Q: A phenylalanine sits amid the hydrophobic helical surface of this target, a serine-threonine/tyrosine-protein kinase catalytic domain-containing protein from Oryzeae.

The target sequence is: MKGHLTAKADVFAFGVVTLETVAGRLNTDNSLEESKIYLLEWVWSLYEKKQVLGIVDPRLKAFNPKEAMRVIHVALLCTQGSPHQ

The starting minibinder, 93 residues long, is: SKKKELVEAFLTLIKIYDAIVALEKDPSPADIKKRKKLFKKIKKLASIIKKGKVNEKVLKDFYKEINKLFDKKDQKKLKKIFKLFIKAYKALN

In silico complex, binder last:
């Protein structure tokens, strides 16, 4: 019933909140170094380097790496719903 | 399926959130009992996902059951996570 853009926005929003929760930070944080200011850009850069588990909240000392990779992967897929895609 | 993957990601996110919340307090016997209940609910949902029987009602009932197992200060974030999750789940129809 909602338009196509509204459905993509809902999926995108879940992807963002997922990454924020996993990383323990907001989507934008201007107090961080340049490469980390925008969460999505930082996560994608680490994903390309096969280092994406580096985004996990540093307070979380023990986590299942396969489960974390899966949730991050799904979140990244959720954020790919750009209209120009 | 994309819906199945989304639900599995949501379940894992709940595990991660619980672990973060647990780091911020000394566990009481009541806290330990609540976390045991939470993991039982998670295991039950995981079984329903594996059987392919998940639907919107199952997910809403799961949220209602686990929400009360978190302290009030943590329920606000959990509500936001679920609200966005269920919107995304419905959008993938």
């Amino acid at each position: 019933m909602k338009g196509h853009l509204t459905a993509k926005a809902d999926v995108f929003a879940f992807g963002v909140v997922t990454l924020e929760t996993v990383a323990g930070r907001l989507n934008t944080d201007n107090s961080l170094e340049e490469s980390k200011i925008y969460l999505l850009e930082w996560v994608w850069s680490l994903y390309e380097k096969k280092q994406v588990l580096g985004i996990v909240d540093p307070r979380l000392k023990a986590f299942n790496p396969k489960e974390a990779m899966r949730v991050i992967h799904v979140a990244l897929l959720c954020t790919q719903g750009s209209p120009h895609q | 399926s994309k819906k199945k993957e989304l639900v599995e990601a949501f379940l894992t996110l709940i595990k991660i959130y619980d672990a973060i919340v647990a780091l911020e307090k000394d566990p009481s016997p009541a806290d330990i009992k609540k976390r045991k209940k939470l993991f039982k609910k998670i295991k039950k949902l995981a079984s329903i996902i594996k059987k392919g029987k998940v639907n919107e009602k199952v997910l809403k009932d799961f949220y209602k059951e686990i929400n009360k197992l978190f302290d009030k200060k943590d329920q606000k974030k959990l509500k936001k996570i679920f609200k966005l999750f269920i919107k995304a789940y419905k959008a993938l129809n």

How do they meet?

A: Binder helices 1 and 4 both touch that phenylalanine, target Phe14. Helix 1 also reaches the target's charged Arg59 and Glu67. The structures are computed rather than measured, so every effect on binding is a prediction too.

Q: Call the best design so far the reference. The first trial combines Lys15Thr, Ile16Val and Ala91Val. Binder Lys15 forms a salt bridge with target Glu67, while the other two touch target Val22 and Ala7, respectively. Is the variant predicted to bind more weakly or more strongly?

A: Far more weakly, by prediction. No reliable bound arrangement emerges. Losing the salt bridge may contribute, but the three effects cannot be separated.

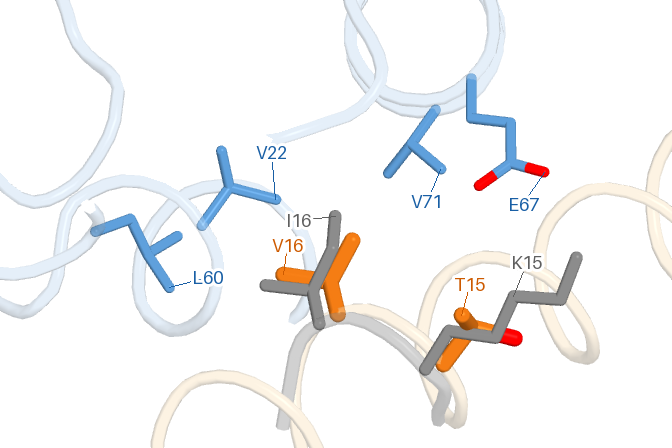
Ile16Val and Lys15Thr near target Val22, Leu60, Glu67 and Val71, with old side chains gray, new ones orange and target residues blue. Only one of the repeated predictions is pictured each time, with dashes for its possible hydrogen bonds; a bond that most other predictions lack is treated as absent in the text.

Q: On helix 4, binder Lys87 rests against target Asp10. Is Lys87Tyr good or bad for binding?

A: Bad, by prediction, so lysine stays. Tyrosine still touches target Asp10, but a positive charge probably suits that acidic neighbour better.

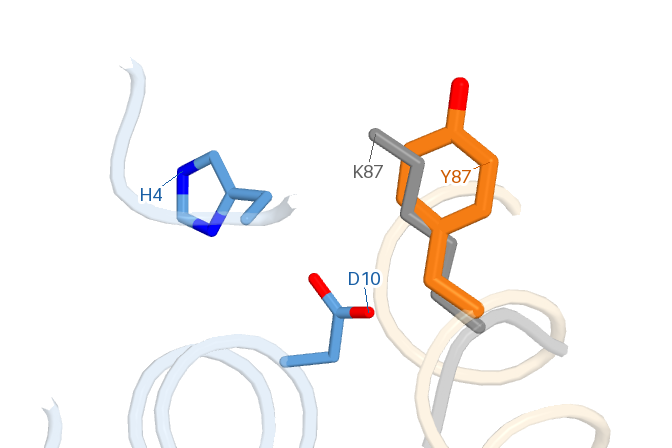
Lys87Tyr beside target His4 and Asp10.

Q: On helix 1, binder Thr12 touches target Glu67 and Val71. Should I expect Thr12Asp to leave binding intact, or change it?

A: Expect a change for the better, making this the reference. Aspartate keeps both contacts and adds a salt bridge to target Arg70, which seems to outweigh repulsion from target Glu67. Binder Leu13, Lys15 and Ile16 also gain packing against target Val71, Glu67 and Ala68, respectively.

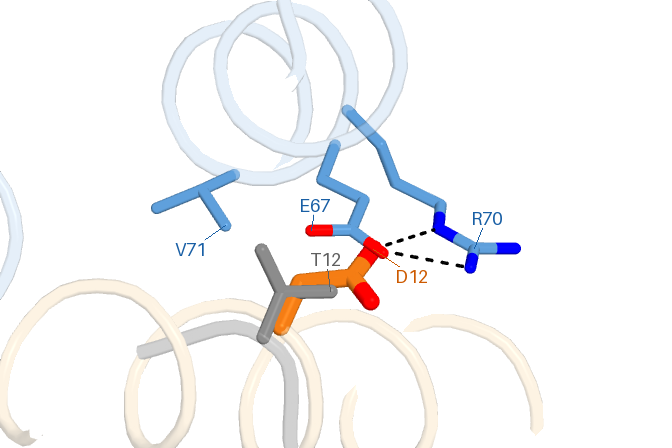
Thr12Asp among target Glu67, Arg70 and Val71.

Q: Binder Lys15 pairs with target Glu67, binder Leu23 covers target Arg59 and Leu60, and binder Ala88 meets target Val11 and Phe14. Could Lys15Tyr, Leu23Phe and Ala88Leu tighten the predicted hold?

A: No, a much looser hold is predicted, with no dependable placement of the binder. Crowding, the lost charge or both could be responsible.

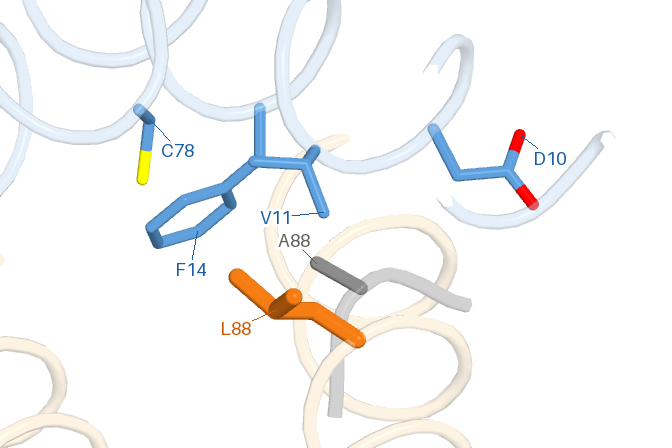
Ala88Leu with target Asp10, Val11, Phe14 and Cys78.

Q: Binder Lys2, early in helix 1, has no lasting contact with the target. Is Lys2Ala likely to harm binding?

A: No, it is predicted to be neutral. Alanine makes no lasting contact either, which may explain why. The reference stands.

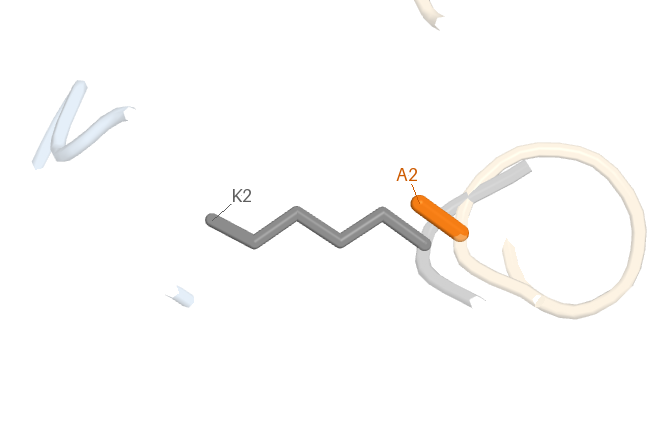
Lys2Ala, with no target residue near enough to draw.

Q: Binder Glu8 forms a salt bridge with target Arg70. How should Glu8Leu rank against the reference?

A: Level with it in predicted binding, so it is not adopted here. Leucine still lies against the arginine, and that packing may make up for the lost charge pair.

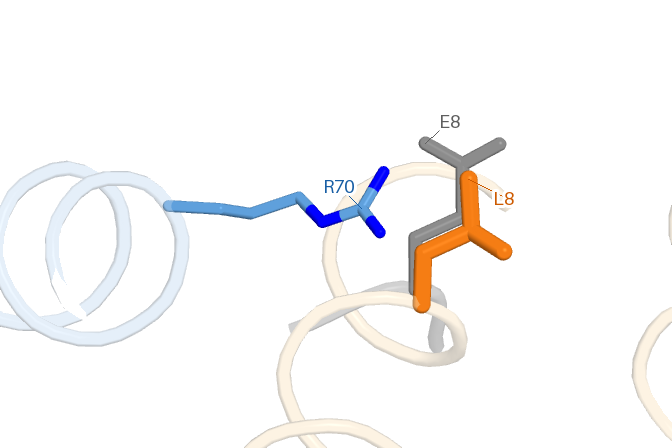
Glu8Leu beside target Arg70.

Q: Take Lys15Tyr, Ile16Trp and Leu84Trp. The lysine pairs with target Glu67, the isoleucine touches target Ala68 and Val71, and the leucine meets target Ala13, Phe14 and Val17. Is the predicted binding weaker, or stronger?

A: It is predicted to be much weaker, and no convincing complex forms. Two tryptophans may be too bulky for these packed positions, though the salt bridge also goes.

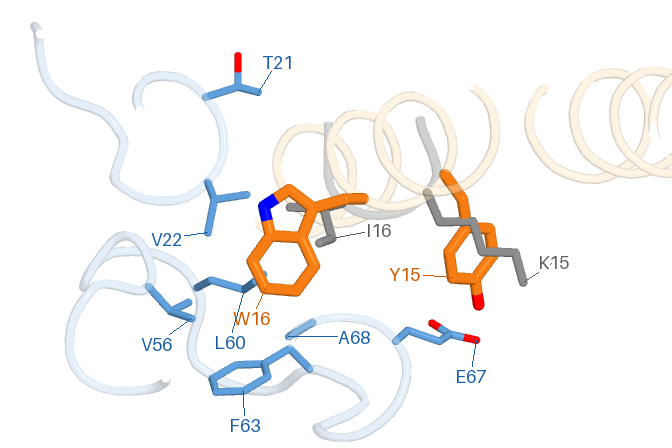
Ile16Trp and Lys15Tyr near target Val22, Leu60, Glu67 and Ala68.

Q: Late in helix 4, binder Ala91 touches target Ala7. Good or bad for binding: Ala91Ile?

A: Neither, as modelled, so alanine stays. Isoleucine also reaches target Val11, but contacts shift elsewhere, with binder Leu13 leaving target Phe14, for example. Gains and losses may cancel.

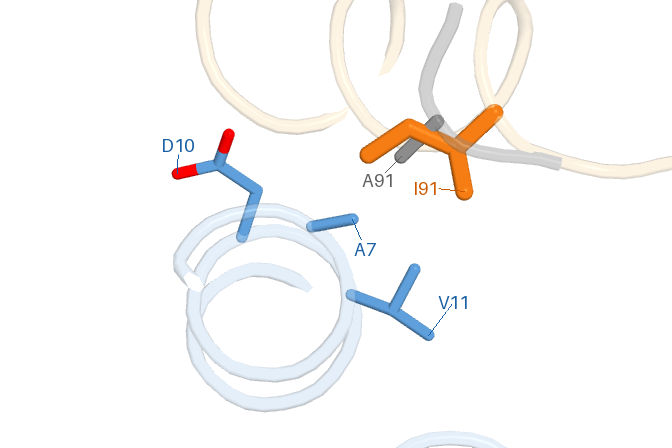
Ala91Ile with target Ala7, Asp10 and Val11.

Q: Binder Ala9 touches target Val74. Binder Ile20 only grazes target Thr21, Asp57, Arg59 and Leu60, and binder Glu24 just reaches that arginine. Should Ala9Val, Ile20Thr and Glu24Gln leave binding intact, or change it?

A: They should leave it intact, by prediction, and the reference holds. Valine adds target Val71, threonine settles against target Leu60, and glutamine has no regular partner. The packing that binder Leu13, Lys15 and Ile16 gain with Thr12Asp disappears, perhaps offsetting the additions.

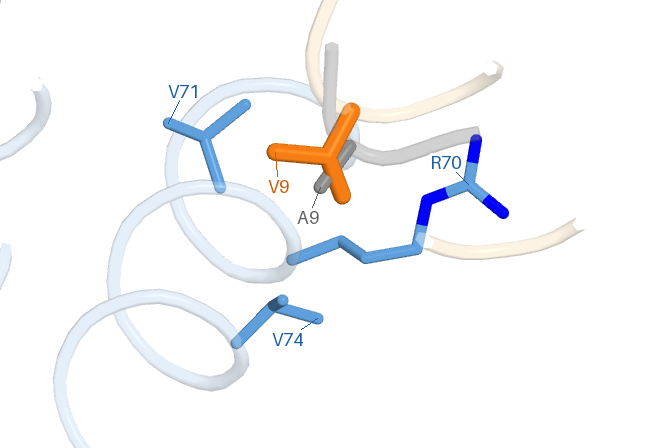
Ala9Val facing target Arg70, Val71 and Val74.

Q: Binder Leu92 leans on target Val11. Could Leu92Ile be expected to give a tighter hold?

A: No, the predicted hold stays similar, and leucine remains. Isoleucine only brushes the valine, suggesting that this contact contributes little.

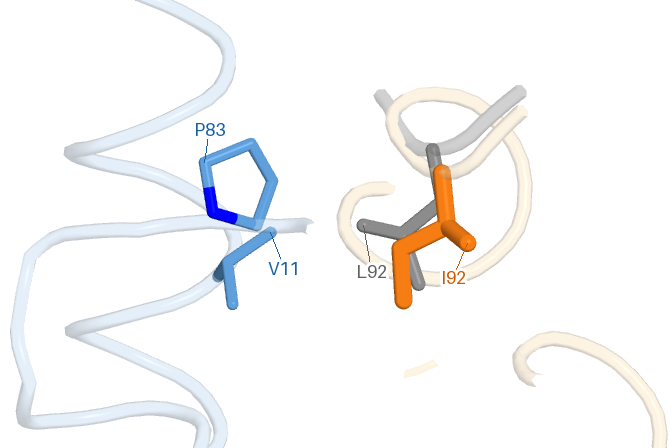
Leu92Ile near target Val11 and Pro83.

Q: Binder Glu8 and Lys15 pair with target Arg70 and Glu67, while binder Leu13 nestles among target Phe14, Thr18, Thr21 and Val71. Are Glu8Ala, Leu13His and Lys15Arg likely to be harmful together?

A: Yes, they are predicted to be very harmful, leaving the binder's position uncertain. Polar histidine in a largely nonpolar spot is a plausible cause, since arginine keeps the positive charge and Glu8Leu suggests the glutamate is dispensable. No trial isolates the histidine, however.

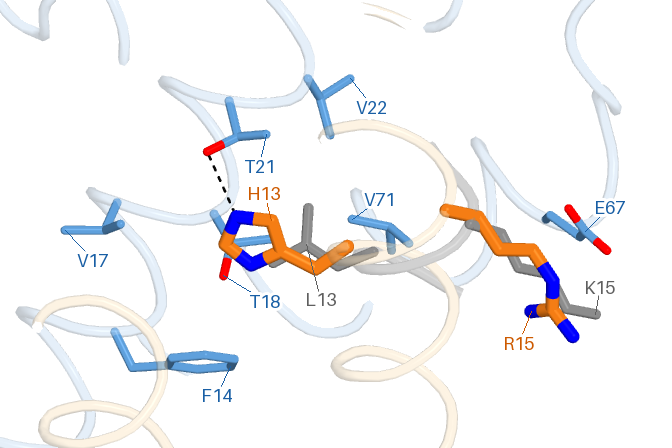
Leu13His and Lys15Arg with target Phe14, Thr18, Thr21, Glu67 and Val71.

Q: Binder Lys3 has no stable target contact, binder Glu8 pairs with target Arg70, and binder Ala88 meets target Val11 and Phe14. How should a variant with Lys3Ile, Glu8Leu and Ala88Thr rank?

A: Above the reference in predicted binding, so all three mutations carry forward. Isoleucine finds no steady partner, leucine lies against target Arg70, and threonine keeps both of alanine's neighbours. Binder Ala9 gains contact with target Arg70, while binder Asp12, Leu13 and Lys15 lose some packing. Threonine may fill its space better, and Glu8Leu alone looks neutral, but the credit belongs to the combination.

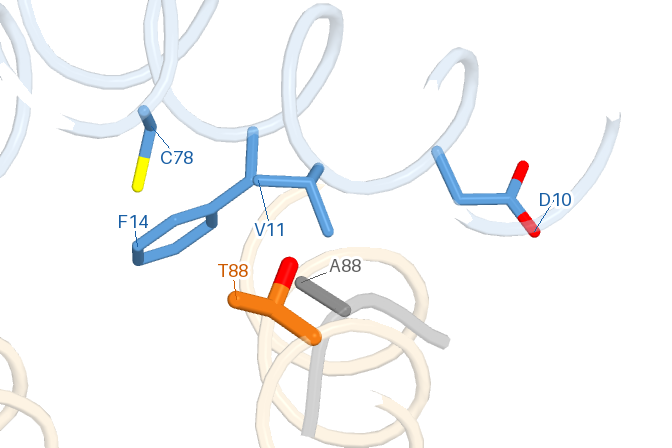
Ala88Thr with target Asp10, Val11, Phe14 and Cys78.

Q: Binder Ile20 now skims target Thr21, Val22, Asp57, Arg59 and Leu60. Would Ile20Thr alone make the predicted binding weaker or stronger?

A: Probably neither, so the reference stays. Threonine rests on target Leu60, but losses elsewhere, including the salt bridge from binder Glu24 to target Arg59, may balance that.

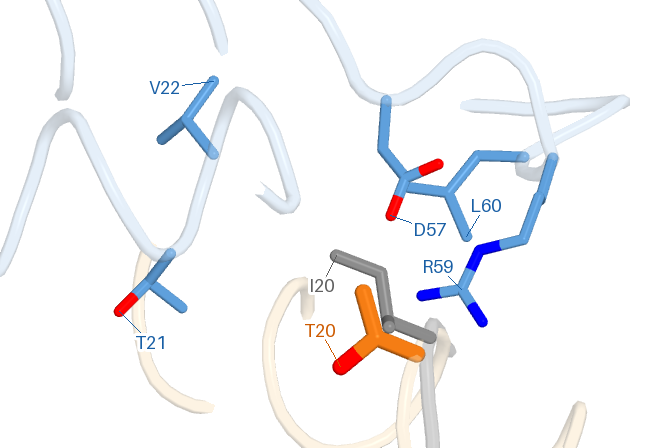
Ile20Thr near target Thr21, Val22, Asp57, Arg59 and Leu60.

Q: Binder Glu5 makes only glancing contact with target Arg70 and Val74. Is Glu5Asp good or bad for binding?

A: Neither, according to the prediction, and it is not kept. Aspartate offers the same charge and the same faint contacts, so presumably little changes.

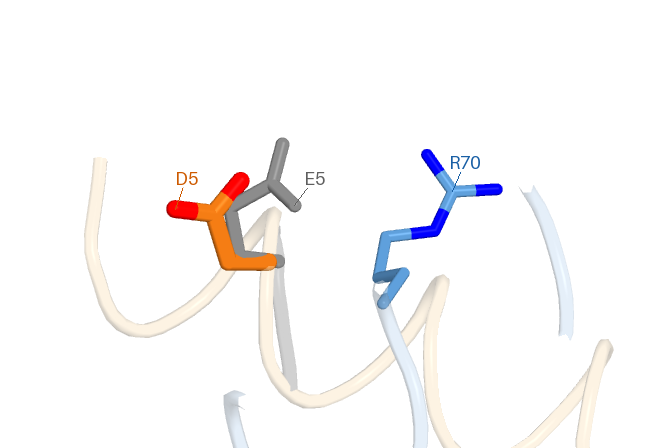
Glu5Asp near target Arg70.

Q: Binder Leu8 lies against target Arg70. Should I expect Leu8Gln to preserve binding, or change it?

A: Expect it to be preserved, with the reference unchanged. Glutamine touches the arginine too. Acidic, nonpolar and neutral polar side chains all seem acceptable here.

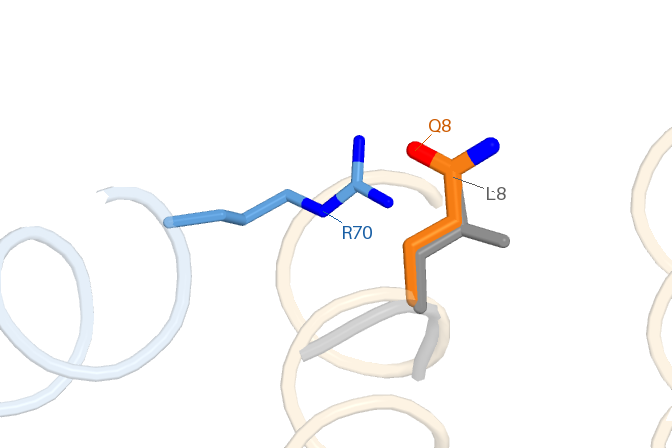
Leu8Gln beside target Arg70.

Q: At the target's loop, binder Leu23 covers target Arg59 and Leu60, and binder Glu24 pairs with that arginine. Binder Phe85 meets target Phe14. Could Leu23Trp, Glu24Trp and Phe85Trp tighten the modelled hold?

A: No, the predicted hold is far looser, with no trustworthy placement of the binder. The large rings may not fit, and tryptophan cannot replace the salt bridge.

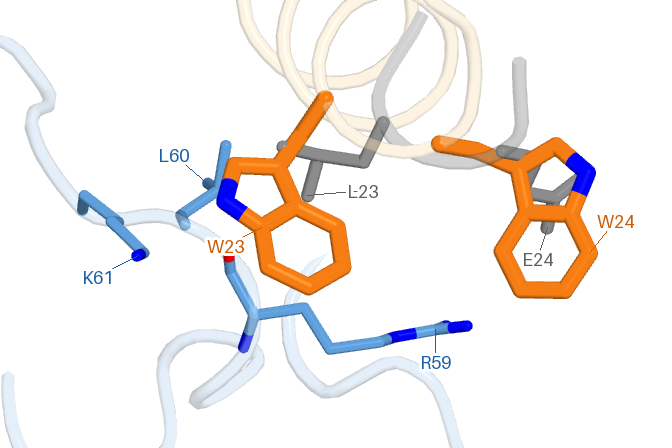
Leu23Trp and Glu24Trp by target Arg59, Leu60 and Lys61.

Q: Consider Glu5Asp, Lys15Phe and Lys80His. The glutamate grazes target Arg70 and Val74, binder Lys15 bridges to target Glu67, and binder Lys80 touches target Val17. Is the set likely to harm binding?

A: Yes, it is expected to be harmful. All three new side chains only skim those partners, and binder Ile16 loses target Val22 and Ala68. Since Glu5Asp alone looks neutral, the lysine replacements are the likelier causes.

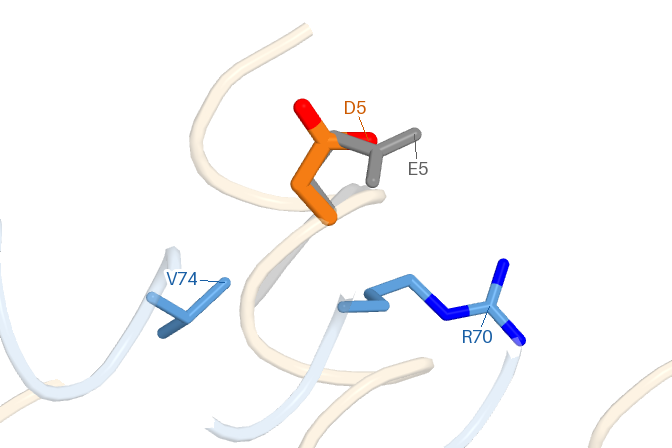
Glu5Asp with target Arg70 and Val74.

Q: Binder Leu13 touches target Thr18, Thr21 and Val71, binder Lys15 pairs with target Glu67, and binder Lys77 hydrogen-bonds to target Thr21. Where should a variant with Leu13Phe, Lys15Thr and Lys77Glu rank?

A: Below the reference in predicted binding. Phenylalanine adds target Val22, but threonine and glutamate hardly reach their partners. Their salt bridge and hydrogen bond vanish, as does the bridge from binder Glu24 to target Arg59, which probably outweighs the new packing.

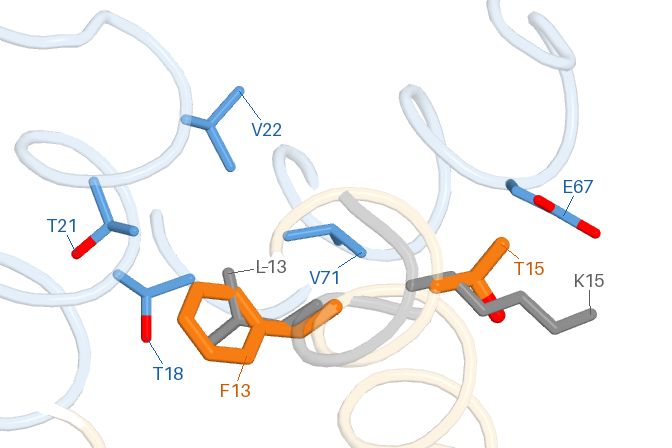
Leu13Phe and Lys15Thr with target Thr18, Thr21, Val22, Glu67 and Val71.

Q: Which design is best overall?

A: The one carrying Lys3Ile, Glu8Leu, Thr12Asp and Ala88Thr. It is predicted to bind better than the start, with a confidently modelled interface.

Its sequence is: SKIKELVLAFLDLIKIYDAIVALEKDPSPADIKKRKKLFKKIKKLASIIKKGKVNEKVLKDFYKEINKLFDKKDQKKLKKIFKLFIKTYKALN

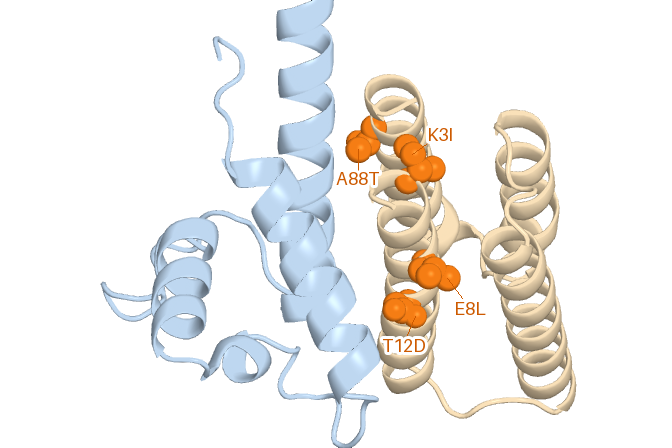
The final complex, with the target pale blue, the binder pale orange and side chains that differ from the start as orange spheres.

Q: What does this target want from a binder?

A: The predictions favor a mostly nonpolar centre. Binder Leu6, Leu84, Phe85 and the small Thr88 surround target Phe14, while binder Ala9, Leu13, Ile16 and Tyr17 cover the neighbouring helical surface and binder Leu23 meets the loop.

Around that centre, they favor complementary charges. The clearest cases are binder Asp12 by target Arg70 and binder Lys87 by target Asp10. Binder Lys15, opposite target Glu67, also looks worth keeping: every variant replacing it fares worse, though always alongside other mutations. Binder positions 2, 5, 8, 20, 91 and 92 tolerate the single changes tried.

The predictions argue against adding several bulky side chains to the interface at once and, less certainly, against making binder position 13 polar or giving up the hydrogen bond from binder Lys77 to target Thr21.